# Nanobody design against a CoA-binding domain-containing protein

A glycine-rich loop gives a binder few side chains to grip, and its polar backbone is costly to bury without hydrogen-bond partners. This site, on a CoA-binding domain-containing protein from Agaricomycotina, posed that problem: it consisted mostly of loops, with a tryptophan, a valine and a leucine contributed by helices. All structures and changes in binding described here came from computation, not experiment.

Target sequence: MQAAQQKTFLSAPKFAVIGASKDQSKWGTKVLQWYIERDLSVTPVHPKESELEGIAAVKDISEIPDLSNTSVSLITNPAITLNILKSLKEKDISPNALWLQPGVADQTVIDYLNESGLEEKAVFGGPCILVLGDGVRKSLL

Starting nanobody (VHH): QVQLQESGGGLVQAGGSLRLSCAVSGITFRSLAMYWYRQAPGKQRELVAIIGSSGITYYADSAKGRFTISRDNTKNTVYLQMDNLKPEDTAVYYCNAMNLDSPYWGQGTQVTVSS

Here is the predicted structure of the unmutated complex.
């Protein structure tokens, strides 16, 4: 039940986080910190901040360098998440994999993942990388 | 106020079964991912099972094949059916709901499995 998607996600050489901010209490910031603490290559995406957690940010998912080799964590409300997913199709771009944290995918987002075929490379609906990520990484060794 | 209330714990003989319930109020239940954790004395809290809003499930290795997580959106309740219980399953079991704001935790229910 998404075990293959979790492995595919964490096998990527690069990562990105959409939904981090300067607020240390927010889940997006905690996910960004999770990558940093493990020395994983991570790029924050933020529409206004030029830097988060000491790392240069890009403004949009389309600006992530080498996106096809980058797995993207999403910690955004469902409306924003839906727009991001639709933009992938509109721009004909695709990340290596997606991880939608708990609360990111409402039924509309889930329906779109299925209709678009993105569900094949997406973790969504319940799994949290802060809970499962280390176990998955260990299984890749 | 968001409230998670576990029930169904107790004392059971090894090989027996228990069904835990977690009733959720104060928040839209059908959009939540629901988790069961457990914590034995002197150990770290560990994940047991997850059920997502869409019904997708995940089980820790210790729970696979013996435990079943389920949800009833009409009753705003998540369940953990525990079969073939072992003394190693003795712990306080917690339900947990996650969304973008914060995790919400129940108070826990004690499960004790005697040999």
């Amino acid at each position: 039940m998404q075990a293959a998607q979790q492995k595919t996600f964490l096998s990527a050489p690069k990562f990105a986080v959409i939904g981090a901010s300067k607020d240390q209490s927010k889940w997006g910031t905690k996910v960004l910190q999770w990558y940093i603490e493990r020395d994983l290559s991570v790029t924050p995406v933020h529409p206004k901040e030029s830097e988060l957690e000491g790392i240069a940010a890009v403004k949009d998912i389309s600006e992530i360098p080498d996106l096809s080799n980058t797995s993207v964590s999403l910690i955004t409300n469902p409306a924003i998440t839906l727009n991001i997913l639709k933009s992938l199709k509109e721009k004909d771009i695709s990340p290596n994999a997606l991880w939608l944290q708990p609360g990111v995918a409402d039924q509309t987002v889930i329906d779109y993942l299925n209709e678009s075929g993105l569900e094949e490379k997406a973790v969504f609906g319940g799994p949290c990388i802060l809970v499962l990520g280390d176990g998955v990484r260990k299984s890749l060794l | 106020q968001v409230q998670l209330q576990e029930s169904g714990g107790g004392l059971v003989q090894a090989g027996g079964s228990l069904r835990l319930s977690c009733a959720v109020s104060g928040i839209t239940f059908r959009s939540l991912a629901m988790y069961w954790y457990r914590q034995a004395p002197g150990k770290q809290r560990e994940l047991v099972a997850i059920i997502g809003s869409s019904g997708i499930t995940y089980y820790a290795d210790s729970a696979k094949g013996r435990f079943t997580i389920s949800r009833d959106n009409t009753k705003n309740t998540v369940y953990l059916q525990m079969d073939n219980l072992k003394p190693e399953d003795t712990a306080v079991y917690y339900c947990n709901a996650m969304n973008l704001d914060s995790p919400y935790w129940g108070q826990g229910t004690q499960v004790t499995v005697s040999s």

Numbering ran sequentially along each chain, not by an antibody scheme. At the start, the nanobody's CDR1 and CDR2 met the target's F124–G126 stretch, its CDR2 and framework covered target V131 and L132, and its CDR3 lay against target W27 and neighboring loops. Each trial was compared with the parent sequence, meaning the best design up to that point.

Trial 1. G52L/S53T, in CDR2, was predicted to be advantageous. The binder's G52 had only grazed target G125 and G126, whereas leucine packed on G126 and P127. Threonine kept the backbone-to-backbone hydrogen bond to G125, added another to that residue's backbone, and packed against it. Binder I56 lost its contact with target F124. Closer coverage of the loop probably explained the gain, though neither swap could be credited alone. Both entered the parent sequence.

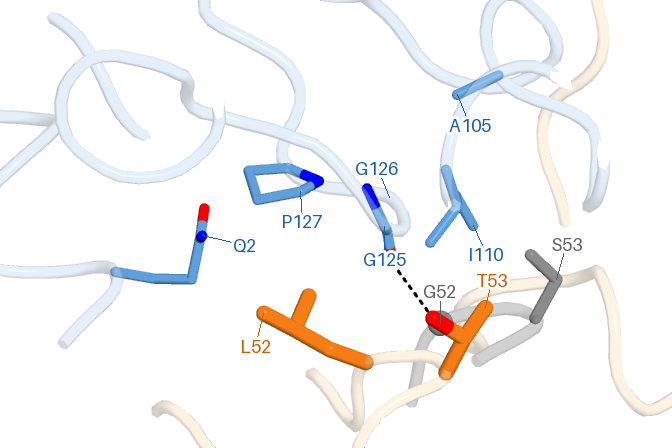
G52L/S53T beside target G125, G126 and P127, with old side chains in gray, new ones in orange and target residues in blue. Here and below, any dashes link polar atoms that lie close in one sampled model; the description keeps to bonds found in a majority of the models.

Trial 2. Y58Q, also in CDR2, was computed to be about neutral. Tyrosine had hydrogen-bonded to target Q6 and packed on L132; glutamine kept only the hydrogen bond. The ring's packing therefore seemed dispensable here. The parent sequence retained Y58.

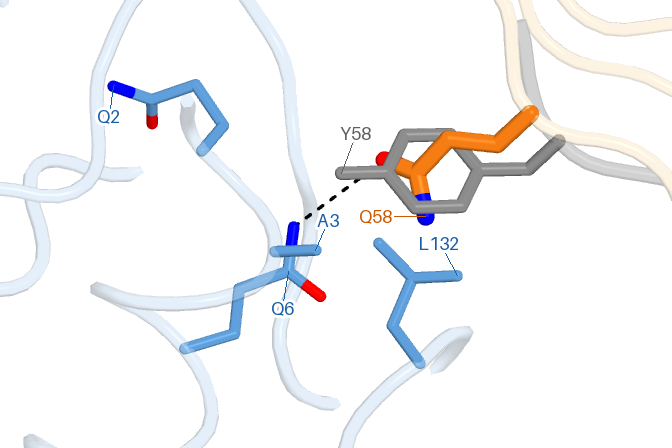
Y58Q with target Q2, A3, Q6 and L132.

Trial 3. L52G/Y58N was far inferior by the score. Returning to glycine removed the packing on target G126 and P127, and the short asparagine only brushed Q6, P127 and L132. Binder Y35 also lost its hydrogen bond to the backbone of target C128. Shrinking two side chains apparently loosened the interface, and both swaps were dropped.

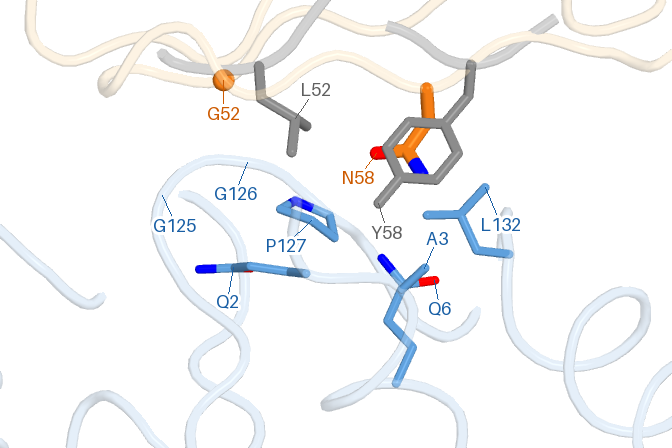
L52G/Y58N near target Q6, G125–P127 and L132.

Trial 4. Y35E/P103L was predicted to be severely damaging and was discarded. No reliable binding pose emerged. In CDR1, Y35 had hydrogen-bonded to the backbone of target G126 and C128 and packed on V131, while the binder's P103, in CDR3, had scarcely reached target W27. Replacing the well-connected ring with a shorter, charged side chain was the likelier cause, although the trial did not isolate it.

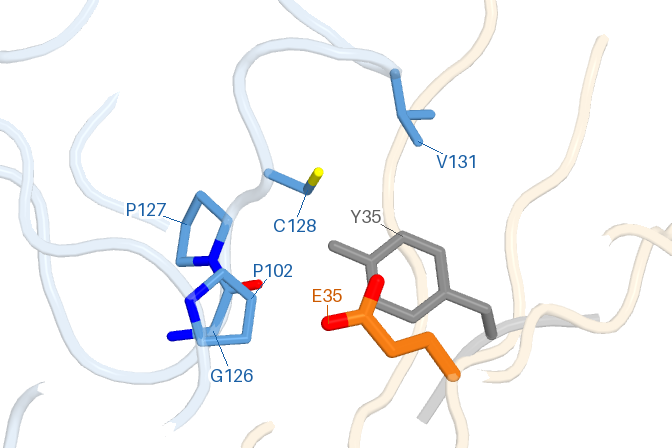
Y35E with target P102, G126–C128 and V131.

Trial 5. L52D/S102K was computed to be highly unfavorable. The nanobody could not be placed with confidence. Aspartate replaced the leucine resting on target G126 and P127, where a charge would probably be costly to bury. Lysine replaced a CDR3 serine that made only glancing contact with target W27, and its share of the loss was unknown. Neither was kept.

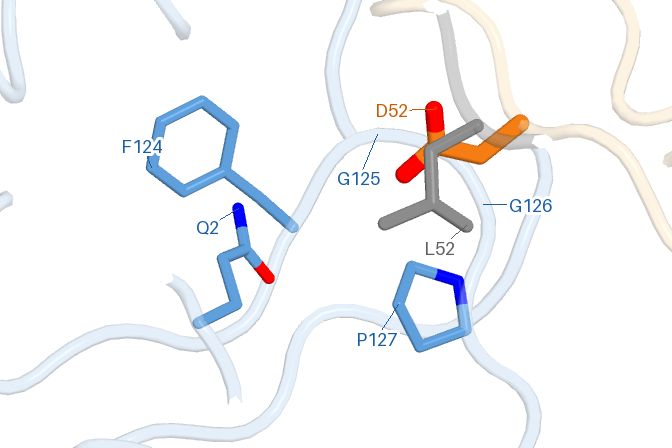
L52D beside target Q2 and F124–P127.

Trial 6. L52N proved far inferior by the score and was rejected. This single swap left the complex without a dependable pose. Asparagine is uncharged and near leucine in size, so the result suggested that polarity itself was a poor match for the surface of target G126 and P127.

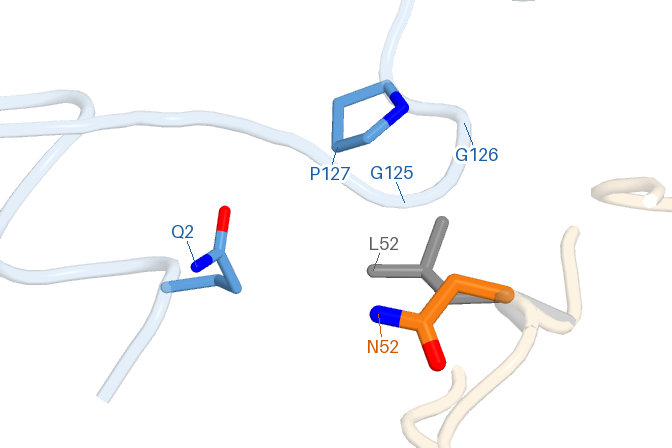
L52N, overlaid on the earlier design's pose, with target Q2 and G125–P127.

Trial 7. S102G was predicted to be advantageous. Serine and glycine alike made only marginal contact with target W27, so this residue's contacts did not explain the gain. Glycine permits more backbone conformations and may have let CDR3 settle more comfortably. The swap joined L52 and T53 in the parent sequence.

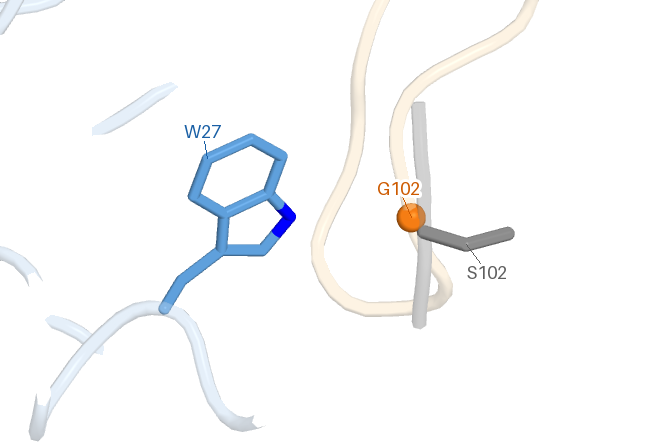
S102G beside target W27.

Trial 8. Y35W/L52Y/M98V was computed to be strongly unfavorable and was set aside. No convincing pose was found. Tryptophan removed the hydroxyl available to the target's G126 and C128 backbone, and tyrosine brought a polar tip to the position facing G126 and P127. In CDR3, valine shortened a methionine that had packed on target P102 and C128. Any of the three could have spoiled the fit.

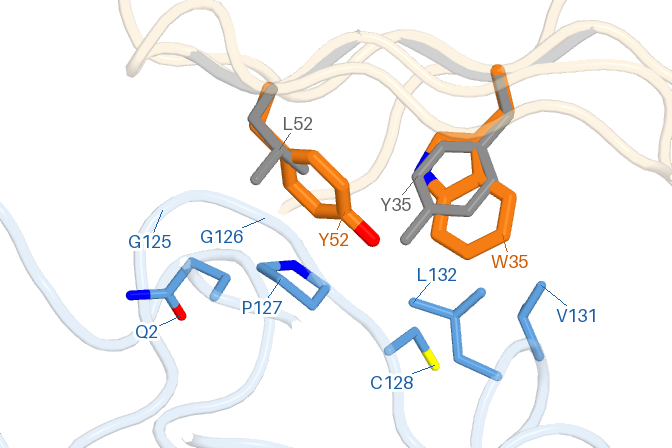
Y35W and L52Y, overlaid on the earlier design's pose, with target G125–C128, V131 and L132.

Trial 9. L52G/Y58E/P103E was predicted to be very damaging. The glutamates preserved existing contacts: E58 hydrogen-bonded to target Q6, and E103 packed on target W27. Glycine again gave up the packing on G126 and P127. Binder A33 gained contact with target P102, but Y35 lost both its C128 hydrogen bond and its V131 packing. The echo of trial 3 hinted that a side chain at 52 helped keep Y35 seated, though the added charges may also have hurt. The parent sequence stood.

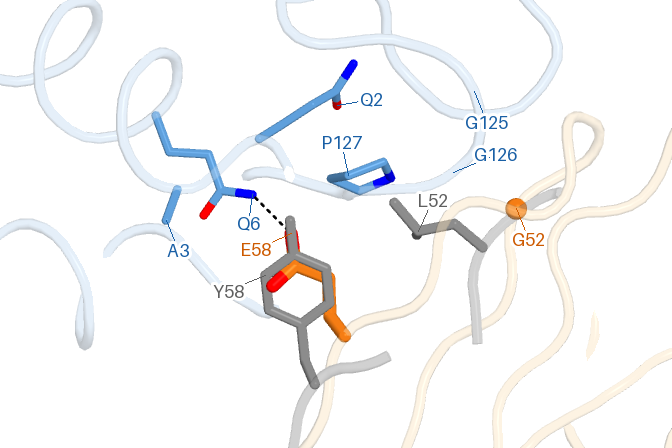
L52G and Y58E near target Q6 and G125–P127.

Trial 10. Y35F/T53E came out far inferior by the score and was not retained. The nanobody adopted a different pose. Phenylalanine, lacking the hydroxyl, made neither hydrogen bond to target G126 or C128 and only skimmed P102, C128 and V131. Glutamate held no stable contact, whereas threonine had bonded twice to target G125. These backbone bonds probably fixed the orientation, but the two swaps' effects could not be separated.

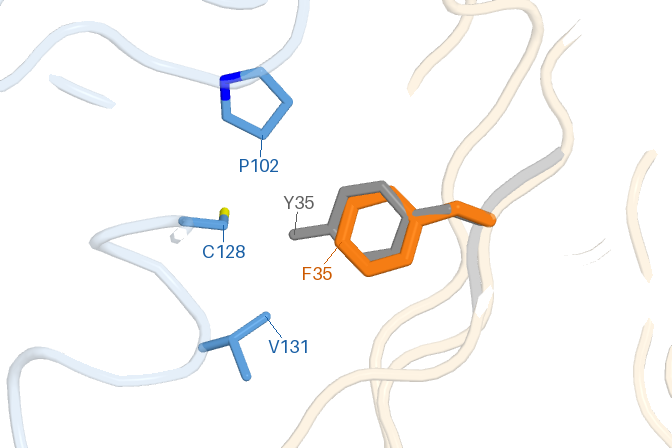
Y35F with target P102, C128 and V131, the old binder overlaid on the new pose.

Trial 11. L100W, in CDR3, was computed to be very unfavorable. Leucine had packed on target I75, N77 and G103. Tryptophan kept the latter two, traded I75 for T76 and added a backbone-to-backbone hydrogen bond with target P102, while binder Y58 regained packing on target L132. However, binder N99 lost its backbone hydrogen bond to target W27. The bulky ring seemed to displace CDR3 at a cost that the new contacts did not repay, and L100 stayed.

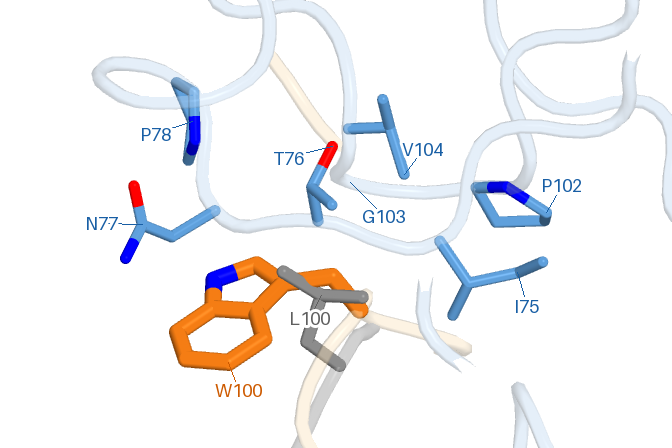
L100W among target I75–P78 and P102–V104.

Trial 12. I50L/T53S/Y58R, all in CDR2, was predicted to be severely damaging and went no further. The modelled pose became unreliable. The swaps altered the branching of the side chain on target L132, removed a methyl group beside G125, and put a long cation at the position that had bonded to Q6. Serine at 53 had been compatible with the starting pose, which cast more suspicion on the other two.

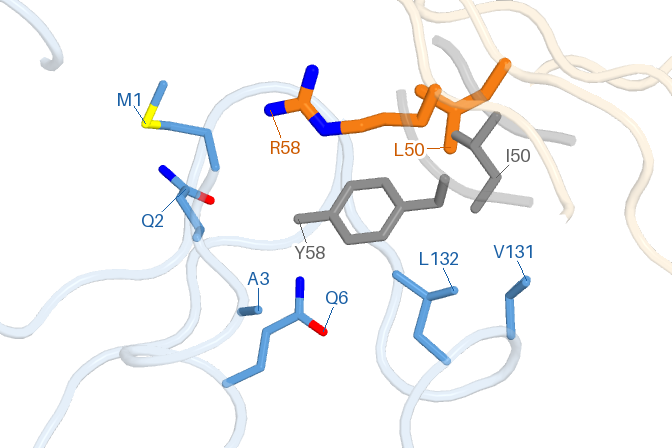
I50L and Y58R near target Q6, V131 and L132.

Trial 13. P103Y was inferior by the score, though less drastically. Both proline and tyrosine packed on target W27, so the contacts offered no clear reason. Proline's rigidity may have helped shape CDR3, and it remained in the parent sequence.

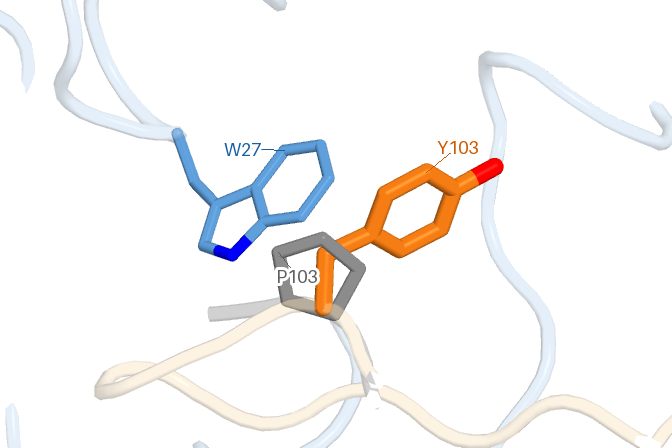
P103Y beside target W27.

Trial 14. A33S/Y58L/L100M was computed to be highly unfavorable and was abandoned. It yielded no trustworthy pose. Serine added polarity where CDR1's alanine had packed on target G126, and leucine could not supply the hydrogen bond to Q6. Flexible methionine replaced the branched leucine against target I75, N77 and G103. No single swap could be blamed.

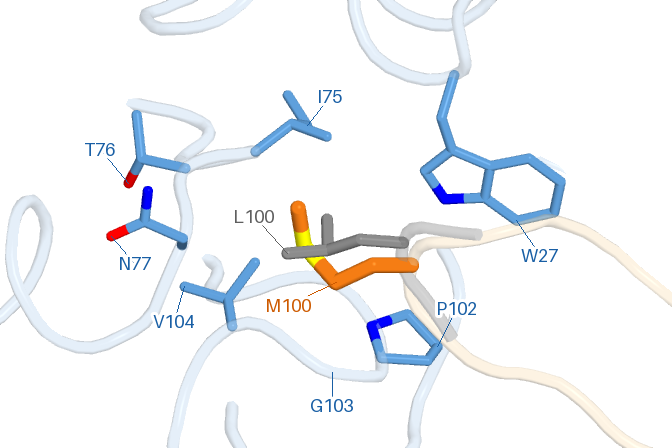
L100M with target W27, I75–N77 and P102–V104.

Trial 15. L52F/T53I/I56L, in CDR2, was superior by the score. Phenylalanine packed on target G126 and P127, as leucine had. Isoleucine gave up threonine's extra hydrogen bond, but kept the backbone-to-backbone bond to G125 and packed against that residue. L56 packed on target M1, which I56 had hardly reached, and binder Y58 exchanged its hydrogen bond to target Q6 for packing on L132. Broader nonpolar coverage plausibly outweighed the lost bonds. All three swaps were kept, with the credit shared.

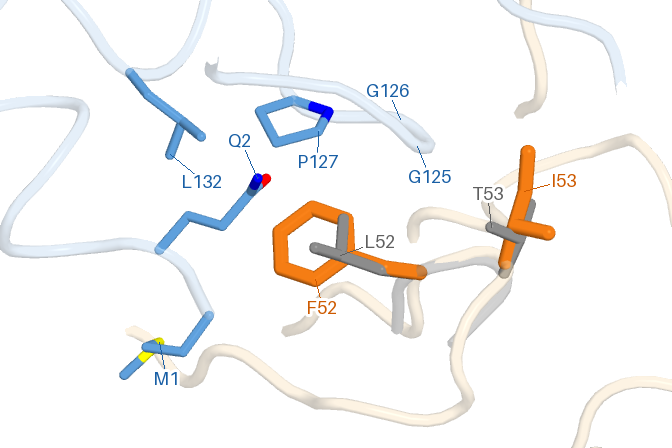
L52F and T53I with target M1, G125–P127 and L132.

The design from trial 15 was the best overall. It carried G52F/S53I/I56L/S102G relative to the start, was far superior to it by the score, and had a confidently predicted interface.

Final nanobody: QVQLQESGGGLVQAGGSLRLSCAVSGITFRSLAMYWYRQAPGKQRELVAIIFISGLTYYADSAKGRFTISRDNTKNTVYLQMDNLKPEDTAVYYCNAMNLDGPYWGQGTQVTVSS

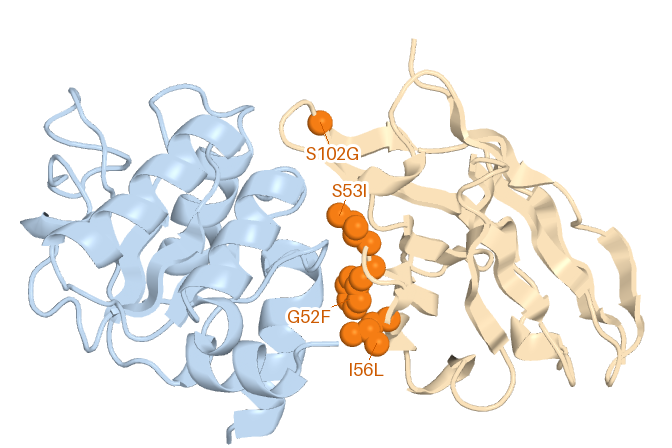
The final complex, with the target in pale blue, the binder in pale orange and side chains that differ from the start as orange spheres.

Overall, the predictions favored nonpolar coverage of the target's G125–P127 loop, with hydrogen bonds to the backbone in and beside it. On the binder, that meant leucine or phenylalanine at 52, threonine or isoleucine at 53, and tyrosine at 35 to reach target G126 and C128. Binder A33, L47, I50, L56 and Y58 completed the packing on target G126, V131, L132 and M1, although glutamine was tolerated at 58. In CDR3, the favored arrangement had M98 on target P102 and C128, N99 bonded to W27, leucine at 100, glycine at 102 and proline at 103.

The clearest things to avoid, each predicted to be damaging on its own, were asparagine at binder position 52, tryptophan at 100 and tyrosine at 103. The predictions also disfavored every design that replaced Y35, returned 52 to glycine or introduced a charge, though those swaps were only tried in combinations.